# Fitting an antibody to an Lrp/AsnC family regulator

An arginine near the start of a helix marks this site on the target, an Lrp/AsnC family transcriptional regulator. A short loop leads into the helix, which also presents leucines, a glycine, a glutamate and lysines. The binder is an antibody Fv with a heavy and a light chain.

Target sequence: MVNGYILVKTSAGTALRVLGEIKKIEQVTKACAVAGLYDIIVEFSVERVEDTAKLIVDKIHAIEGVTDTQTFICVSS

Starting design: VH: QVQLVQSGAEVRKPGASVKVSCKASGDSFSNYIISWVRQAPGQGLEWMGSILPIYGMTAYAQKFQGRVTITADESTSTAYMELSSLRSEDTAIYYCARDSDPGAGFGSWGKGTLVTVSS VL: DIQMTQSPSTLSASIGDRVTITCRASEGISKFLAWYQQKPGKAPKLLIYKASNLQSGAPSRFSGSGSGTDFTLTISSLQPDDFATYYCQQDYKDSATFGGGTKLEIK

Modelled complex:
């Protein structure tokens, strides 16, 4: 399993709806609203295929209200 | 198909609080946004706030910020709305509603809970 | 919060008429606009979601159109059962605001 995080920016006041959409993505293990430069932190787990992580990012970007994402893949020690 | 069952009518005096419940029938309660909408006699629909139970995230109407608290209990599939510092203008029918999908409107509604605030 | 301006507030029409009701958002909401029907003593019923999608079980004479800020609900041929109050609602923002309502009275 490969773990990762996606930081999500949303249009102002859309985070609840966007979270509702994100929870439908099978590989998402946790998400929460945050205060700061980004609005949502998404935690995900995938098999060791980088293309699968890209598919999750593409699904998040397709949600109306998502304006930016940044993806981090855990490289663990 | 989900059914939303609301608690019974309430009578309160000004300054009190009221807590209305909304029990959902269905296995996926935590994954759907539950919203609270009120309607004063002869008036329109007024959104009060919403909750996504799985993440505990809420949003509140500015008008009710500081007076309304929306919570959910995943183990009983029940959402709650508590309105404090009641005034006579808070007399209304309070509905809970659930979306079928985010941004897809409110496809399921409870029958409403009448809250009467009188001296 | 996004303000939803609905017009007209009251509409009288005859059975068989084509009826339109309009709703305007104070800022862009894409297609995240819903229409509800409410009869006296009953909870609202969803008719249209995401501007133009007919809810399962709603009569096909109802249709919705628009995007951005301007939206319409159309009843192609008014039936006696359509006597009700109609509300628009945006759910683009989490602050899911409603329009003021349109009471449809059948002559």
């Amino acid at each position: 399993m490969v773990n990762g995080y996606i930081l999500v920016k949303t249009s102002a006041g859309t985070a609840l709806r966007v979270l509702g959409e994100i929870k439908k993505i099978e590989q998402v293990t946790k998400a929460c609203a945050v205060a700061g430069l980004y609005d949502i932190i998404v935690e995900f787990s995938v098999e060791r295929v980088e293309d699968t992580a890209k598919l999750i990012v593409d699904k998040i970007h397709a949600i109306e209200g998502v304006t930016d994402t940044q993806t981090f893949i855990c490289v663990s020690s | 198909q989900v059914q939303l069952v609301q608690s019974g009518a309430e009578v309160r005096k000004p300054g009190a609080s009221v807590k209305v419940s909304c029990k959902a029938s269905g296995d996926s309660f935590s994954n759907y946004i539950i919203s609270w909408v009120r309607q004063a006699p002869g008036q329109g629909l007024e959104w009060m706030g919403s909750i996504l139970p799985i993440y505990g995230m809420t949003a509140y109407a500015q008008k009710f910020q500081g007076r309304v608290t929306i919570t959910a209990d995943e183990s009983t599939s029940t959402a709650y709305m508590e309105l404090s510092s009641l005034r006579s203008e808070d007399t209304a029918i309070y509905y809970c509603a659930r979306d079928s999908d985010p941004g897809a409107g409110f496809g399921s509604w409870g029958k409403g809970t009448l809250v009467t605030v009188s001296s | 919060d996004i303000q939803m301006t609905q017009s007209p507030s009251t509409l009288s029409a005859s059975i068989g008429d084509r009826v339109t009701i309009t709703c305007r958002a104070s800022e862009g909401i894409s297609k995240f606009l819903a229409w509800y029907q409410q009869k006296p003593g009953k909870a609202p019923k969803l008719l249209i979601y995401k501007a133009s999608n007919l809810q399962s079980g709603a009569p096909s004479r109802f249709s919705g159109s628009g995007s951005g800020t301007d939206f319409t609900l159309t009843i192609s041929s008014l039936q006696p059962d359509d006597f009700a109050t109609y509300y628009c609602q945006q759910d683009y923002k989490d602050s899911a605001t409603f329009g003021g309502g349109t009471k449809l009275e059948i002559k």

All structures and outcomes here come from computed predictions, not from measurements. Numbering runs sequentially along each chain and follows no antibody scheme. Each design is compared with its parent, the best design so far.

## Heavy p.Ser100Thr

Does heavy p.Ser100Thr make a better or a worse binder? Neither: predicted binding stays comparable. The mutation adds a methyl group in CDR-H3, but neither side chain makes a lasting contact with the target. The parent is kept.

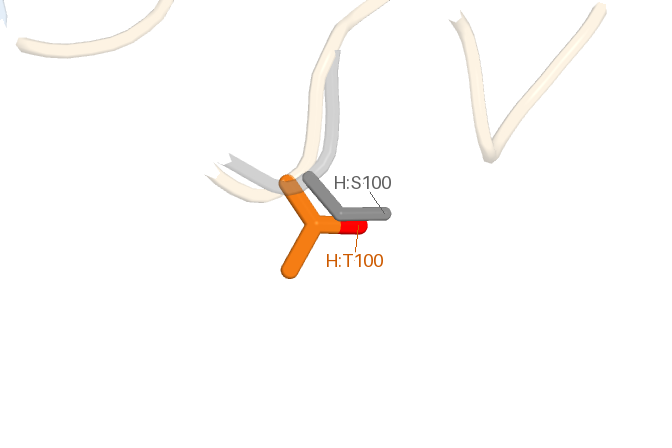
Heavy p.Ser100Thr has its old side chain in gray and its new one in orange, with no target residue (blue in other close-ups) near enough to draw. Here and below, any dashes link polar atoms that lie close in one sampled model; the discussion ignores those that don't recur across predictions.

## Heavy p.Met57Leu/p.Pro102Ser/p.Gly103Ser and light p.Lys93Arg

Does the design with heavy p.Met57Leu/p.Pro102Ser/p.Gly103Ser and light p.Lys93Arg bind more poorly than the parent, or more strongly? Far more poorly, the prediction says, so the parent stays.

In the parent, heavy Met57 lies against target Ala15, Leu16, Leu19 and Ala33. Heavy Pro102 covers target Gly20 and Glu21, heavy Gly103 grazes target Arg17, and light Lys93 hydrogen-bonds to the backbone of target Ala12. The new design cannot be placed reliably on the target, and no single mutation can be blamed.

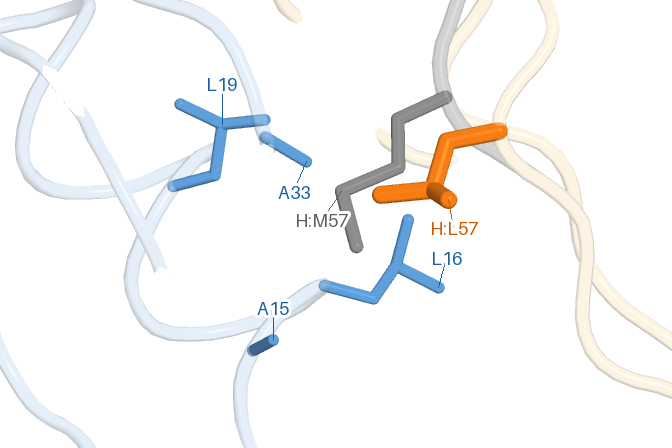
Heavy p.Met57Leu is shown with target Ala15, Leu16, Leu19 and Ala33.

## Heavy p.Ile54Phe

Is heavy p.Ile54Phe a gain, a loss or a wash? A predicted wash. Neither residue at this CDR-H2 position holds a steady contact. Elsewhere, the backbone of light Asp91 loses its hydrogen bond to target Arg17 at no apparent cost. The parent is unchanged.

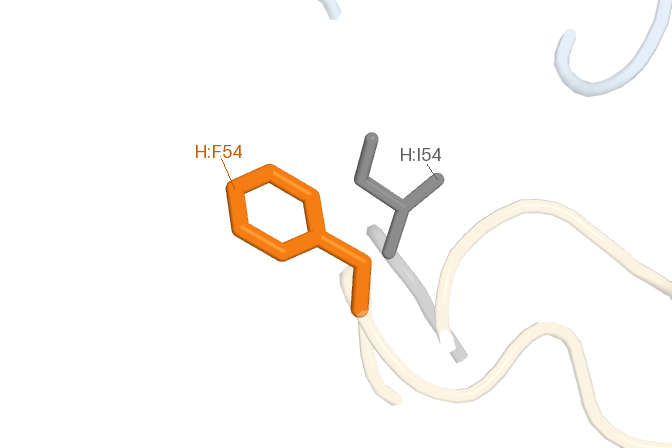
Heavy p.Ile54Phe appears with no target residue close enough to draw.

## Heavy p.Pro102Gly

What is the verdict on heavy p.Pro102Gly: a help, a hindrance or neither? A hindrance to predicted binding, and it is dropped. The proline ring rests on target Gly20 and Glu21, where the absence of a glycine side chain leaves the helix open to close approach. The mutant has no dependable pose, but removing the ring plausibly costs both this fit and some stiffness in CDR-H3.

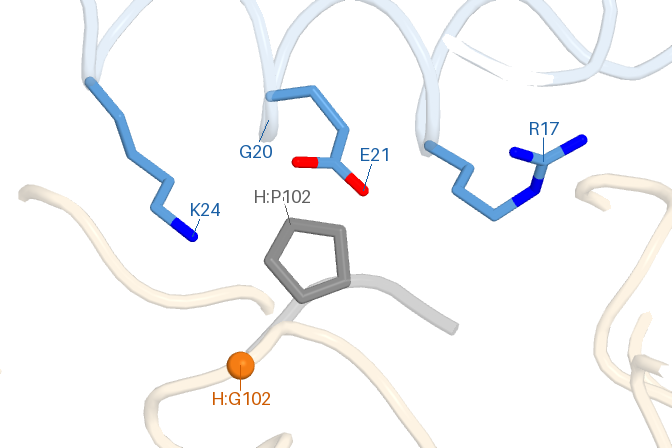
Heavy p.Pro102Gly is laid onto the parent's pose beside target Arg17, Gly20, Glu21 and Lys24.

## Heavy p.Pro102Arg and light p.Ser30Glu

Do heavy p.Pro102Arg and light p.Ser30Glu give a better or a worse binder? A worse one, as modelled, and neither is kept. The binding geometry is uncertain, so chemistry can only suggest reasons. A long, charged arginine may not fit where the compact proline meets the helix. Light Ser30 brushes target Glu64, so a glutamate there could bring two negative charges together.

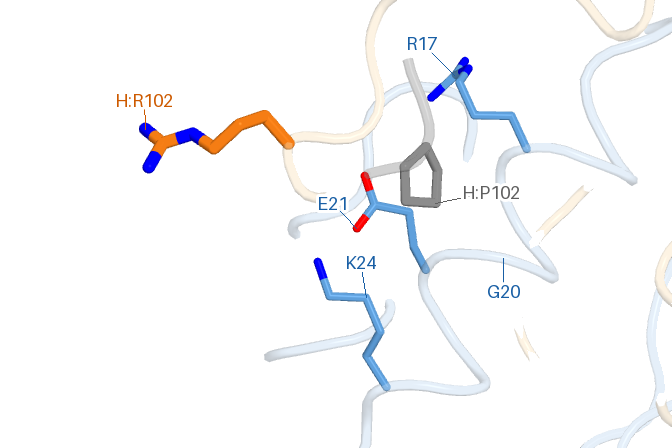
Heavy p.Pro102Arg is laid onto the parent's pose near target Arg17, Gly20, Glu21 and Lys24.

## Light p.Asp94Ile

Does light p.Asp94Ile weaken binding relative to the parent, or strengthen it? It is predicted to weaken binding greatly, and is discarded.

Light Asp94, in CDR-L3, nestles against target Gly13, Thr14 and Leu16 and shares a backbone hydrogen bond with that glycine. Its side chain hydrogen-bonds to the backbone of target Ala15, Leu16 and Arg17. This resembles a helix cap, in which a carboxylate accepts bonds from the free NH groups of the first turn. Isoleucine cannot do that, which probably explains the loss, although the mutant's placement is unresolved.

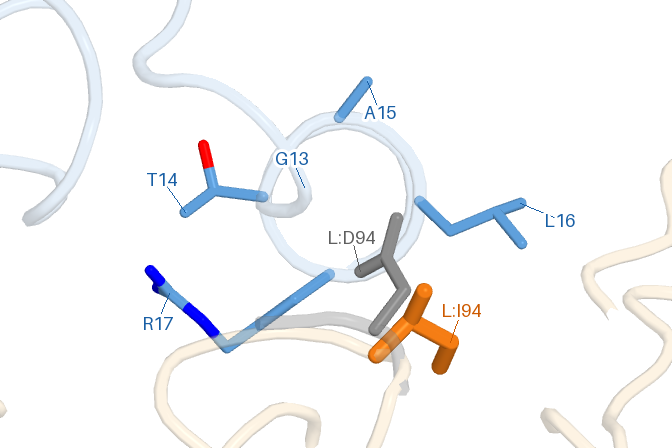
Light p.Asp94Ile is shown with target Gly13 through Arg17.

## Heavy p.Asp101Val and light p.Ser95Leu

A quick check on heavy p.Asp101Val with light p.Ser95Leu: gain, loss or wash? A computed loss, so the parent stands. Heavy Asp101 forms a salt bridge with target Lys24 but also sits near the like charge of target Glu21, and valine removes both interactions. Light Ser95 has no stable contact, though leucine might disturb the neighbouring cap. Without a trustworthy pose, the cause remains open.

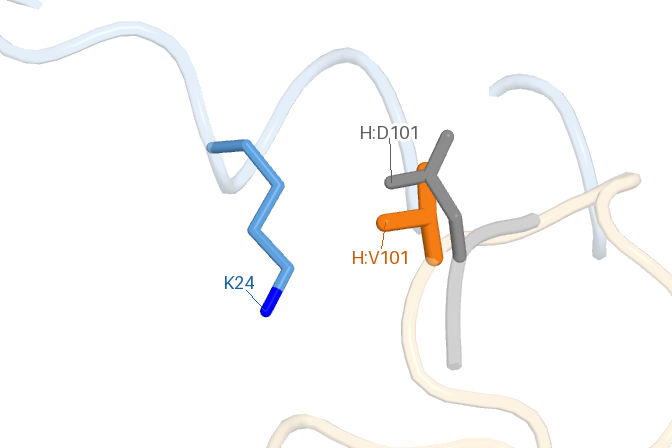
Heavy p.Asp101Val is shown beside target Lys24.

## Light p.Asp94Asn

Is light p.Asp94Asn a help, a hindrance or neither? A predicted hindrance, and the aspartate stays. Asparagine has nearly the same shape and can still accept a hydrogen bond, yet this design finds no convincing position on the target. The likely lesson is that the backbone of target Ala15 to Arg17 prefers a full negative charge with two accepting oxygens.

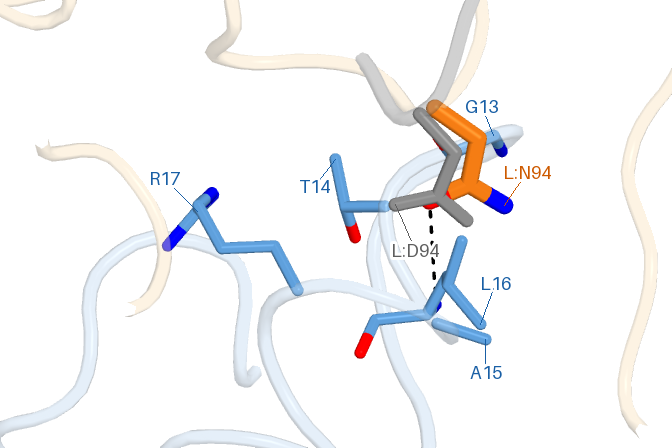
Light p.Asp94Asn is shown with target Gly13 through Arg17.

## Light p.Tyr92Trp

Does light p.Tyr92Trp yield a better or a worse binder? A better one by prediction, and it becomes the parent.

The tyrosine leans on target Thr14 while its backbone hydrogen-bonds to target Arg17. Tryptophan keeps both contacts and adds packing against target Arg17 and Glu64. Its broader ring appears to cover enough extra surface to outweigh a lost hydrogen bond between light Lys93 and target Ala12.

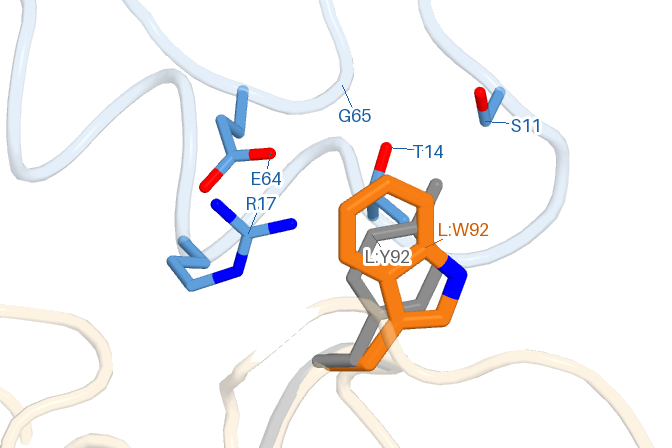
Light p.Tyr92Trp is shown among target Ser11, Thr14, Arg17, Glu64 and Gly65.

## Heavy p.Asn31Asp and light p.Trp92Tyr

Would heavy p.Asn31Asp with light p.Trp92Tyr bind less well than the parent, or better? Less well, as computed, so the pair is set aside.

The restored tyrosine gives up the packing on target Arg17 and Glu64. Heavy Asp31 still touches target Lys23 but lacks the asparagine's backbone hydrogen bond to it. Bonds gained from heavy Tyr55 to target Ala31 and from light Lys93 to target Ala12 do not compensate. Given the previous design, losing the tryptophan is the likelier cause.

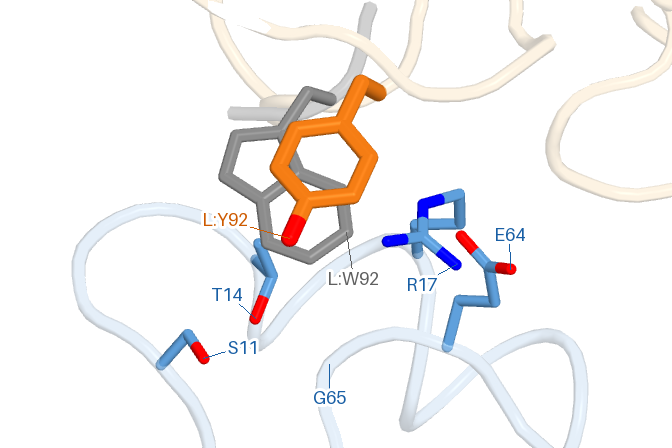
Light p.Trp92Tyr is shown among target Ser11, Thr14, Arg17, Glu64 and Gly65.

## Heavy p.Asn31Asp/p.Ile54Phe/p.Asp101Tyr and light p.Asp91Trp

Do heavy p.Asn31Asp/p.Ile54Phe/p.Asp101Tyr and light p.Asp91Trp add up to a gain, a loss or a wash? A large predicted gain, and all four are carried forward.

Heavy Tyr101 lies along target Glu21 and Lys24, giving up a salt bridge but also removing a likely repulsion. Light Trp91 hydrogen-bonds through its backbone to target Arg17, which the parent's aspartate only skims. The backbone bond of heavy residue 31 moves from target Lys23 to Lys24, and heavy Phe54 just reaches target Lys23. Aromatic rings may suit the long side chains here better than acids do, but this design cannot apportion the credit.

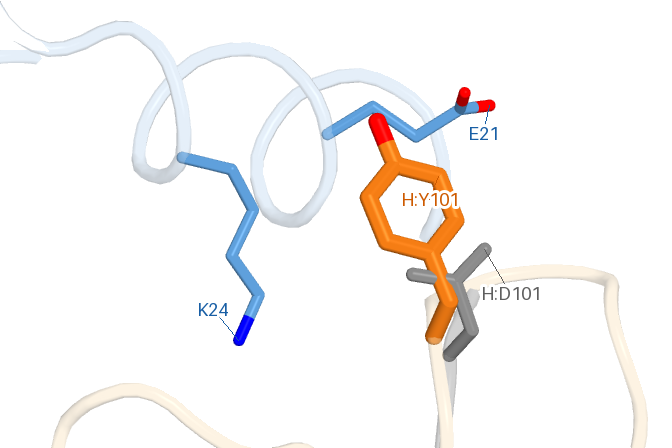
Heavy p.Asp101Tyr is shown with target Glu21 and Lys24.

## Heavy p.Phe54Ile and light p.Trp91Asp

What is the verdict on heavy p.Phe54Ile with light p.Trp91Asp: help, hindrance or neither? A severe hindrance in the model, so both aromatics remain.

Light Asp91 loses the backbone bond to target Arg17, and light Asp94 its packing on target Gly13. Heavy Ile54 does settle against target Lys23, and heavy Asp31 gains a salt bridge to target Lys24, but these are not enough. Because exchanging heavy residue 54 alone makes little difference in the starting design, light Trp91 probably matters more, though the two could cooperate.

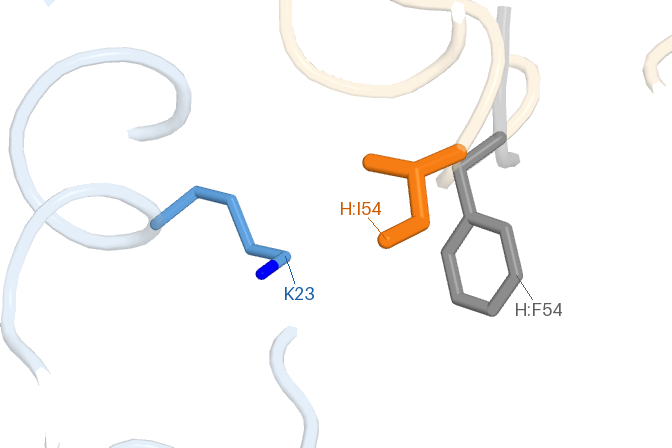
Heavy p.Phe54Ile is shown beside target Lys23.

## Heavy p.Tyr32His and light p.Phe32Leu

Is the binder better or worse with heavy p.Tyr32His and light p.Phe32Leu? It is predicted to be better, and becomes the parent.

Heavy His32, in CDR-H1, hydrogen-bonds to target Lys24, which the tyrosine scarcely reaches. Light Leu32, in CDR-L1, retains the phenylalanine's contacts with target Arg17 and Glu64. Its smaller size may make room for light Trp91, which now presses against that arginine. Light Lys93 also regains its bond to target Ala12, while heavy Pro102 loses its packing against target Arg17. Either mutation could account for the improvement.

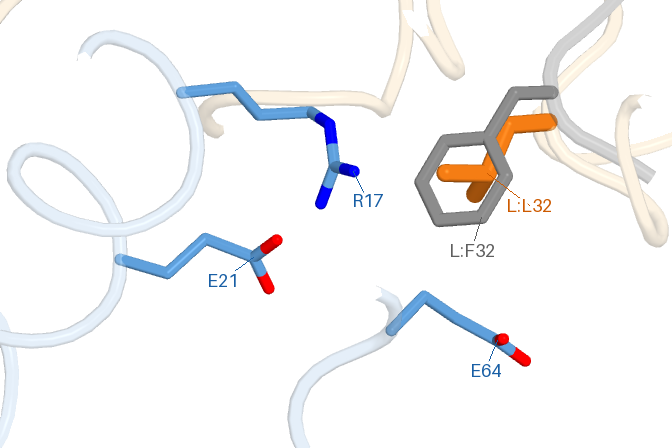
Light p.Phe32Leu is shown with target Arg17, Glu21 and Glu64.

## Heavy p.Gly103Ala

Does heavy p.Gly103Ala leave binding poorer than the parent's, or stronger? Poorer, by prediction, and the glycine stays. Where glycine grazes target Arg17, alanine meets target Glu21, and a salt bridge appears between heavy Asp99 and target Lys24. However, heavy Tyr101 loses its packing on target Glu21, and heavy Pro102 on target Gly20 and Lys24. One methyl group seems to shift CDR-H3 out of its close fit.

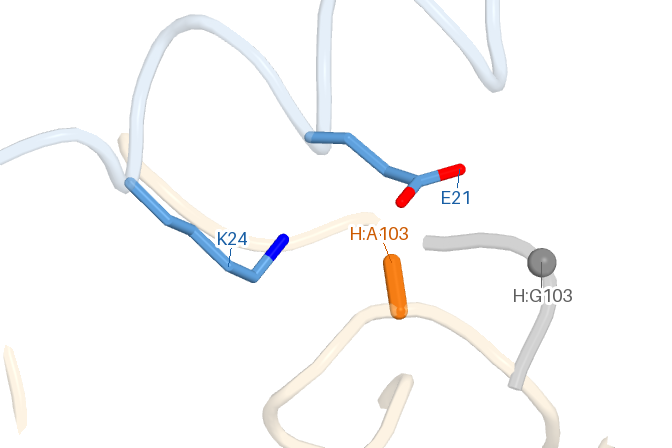
Heavy p.Gly103Ala is shown near target Glu21 and Lys24, with the parent laid onto the new pose.

## Heavy p.His32Glu/p.Tyr55Asn

Gain, loss or wash for heavy p.His32Glu/p.Tyr55Asn? A large predicted loss, and both are dropped.

Heavy Tyr55 contacts target Leu19, Ala31 and Cys32 and hydrogen-bonds to that alanine's backbone, whereas asparagine only brushes the leucine. Heavy Glu32 forms a salt bridge with target Lys24, while heavy Asp31 trades its backbone bond to that lysine for a salt bridge with target Lys23. More salt bridges evidently need not help. A polar group beside the leucine or a rearranged CDR-H1 could be responsible.

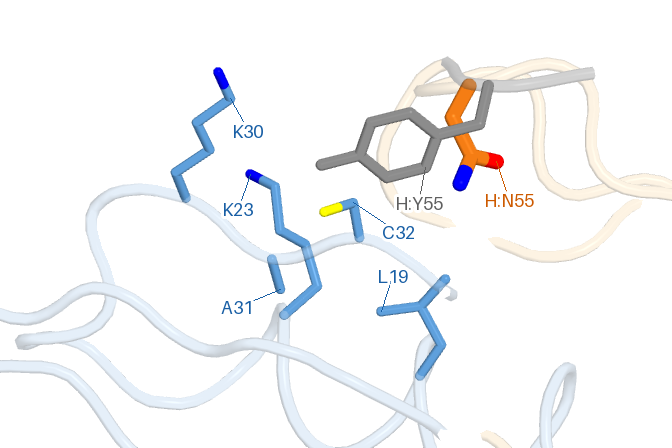
Heavy p.Tyr55Asn is shown with target Leu19, Lys23, Lys30, Ala31 and Cys32.

## Light p.Ser30Leu

Does light p.Ser30Leu help, hinder or do neither? It hinders modelled binding and is not kept. In this parent, the serine hydrogen-bonds to target Glu64. Leucine touches the same glutamate but cannot donate a bond, so it probably leaves the carboxylate short of a polar partner.

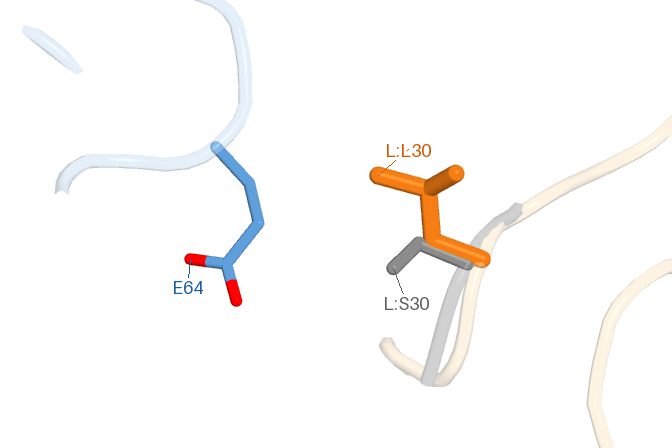
Light p.Ser30Leu is shown beside target Glu64.

## Heavy p.Tyr55Ala and light p.Ser30His

Do heavy p.Tyr55Ala and light p.Ser30His make a better or a worse binder? A better one, as predicted, and both are kept.

Light His30 both hydrogen-bonds to target Glu64 and rests against it, combining what serine and leucine offer separately. Heavy Ala55 retains only a glancing contact with target Leu19, but heavy Phe54 now covers that leucine. Heavy Leu52 also reaches target Gly20, and heavy Asp31 adds a salt bridge to target Lys24. The tyrosine is therefore dispensable in this setting, perhaps because its neighbours compensate, though its removal is not shown to help by itself.

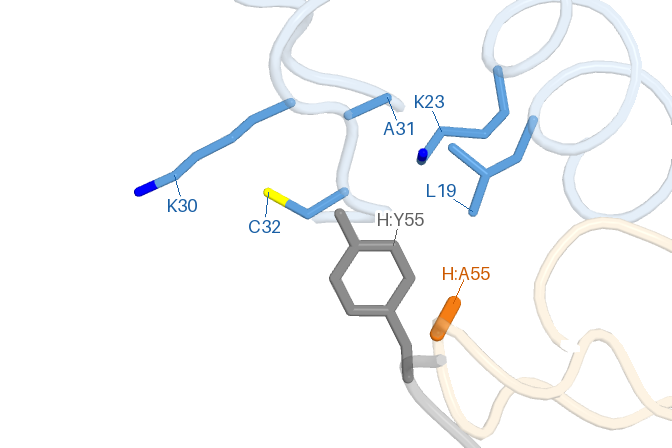
Heavy p.Tyr55Ala is shown with target Leu19, Lys23, Lys30, Ala31 and Cys32.

## What this target wants

This last design is the best overall, with predicted binding far better than at the start. It carries heavy p.Asn31Asp/p.Tyr32His/p.Ile54Phe/p.Tyr55Ala/p.Asp101Tyr and light p.Ser30His/p.Phe32Leu/p.Asp91Trp/p.Tyr92Trp.

Final design: VH: QVQLVQSGAEVRKPGASVKVSCKASGDSFSDHIISWVRQAPGQGLEWMGSILPFAGMTAYAQKFQGRVTITADESTSTAYMELSSLRSEDTAIYYCARDSYPGAGFGSWGKGTLVTVSS VL: DIQMTQSPSTLSASIGDRVTITCRASEGIHKLLAWYQQKPGKAPKLLIYKASNLQSGAPSRFSGSGSGTDFTLTISSLQPDDFATYYCQQWWKDSATFGGGTKLEIK

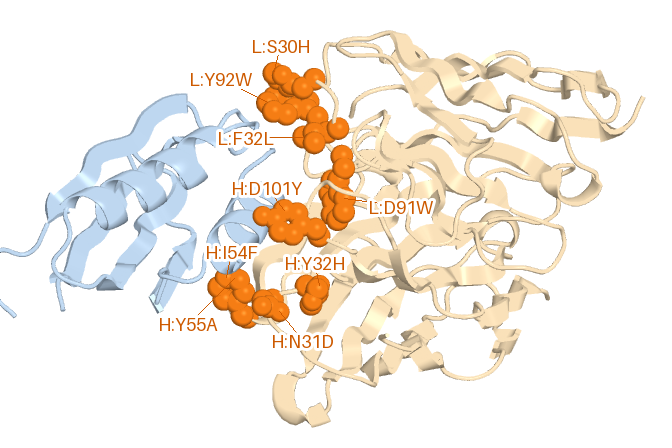
The final complex has the target in pale blue, the binder in pale orange and the side chains that differ from the start as orange spheres.

The predictions most clearly favor light Asp94 at the start of the target helix, the broad ring of light Trp92 beside target Thr14 and Glu64, and compact heavy Pro102 and Gly103 against the helix face. Single mutations support each of these.

From combined mutations, they also favor light Trp91 and Leu32 around target Arg17, and a hydrogen-bonding residue such as light His30 at target Glu64. Heavy Tyr101 supplies a ring along target Glu21 and Lys24, while heavy Asp31 and His32 give that lysine polar partners. Hydrophobic heavy Ile33, Leu52, Phe54 and Met57 cover the patch around target Leu16 and Leu19.

The predictions argue against neutralizing light Asp94, replacing heavy Pro102, enlarging heavy Gly103 or putting a purely nonpolar side chain at light position 30. They also give little reason to add salt bridges at the expense of close packing.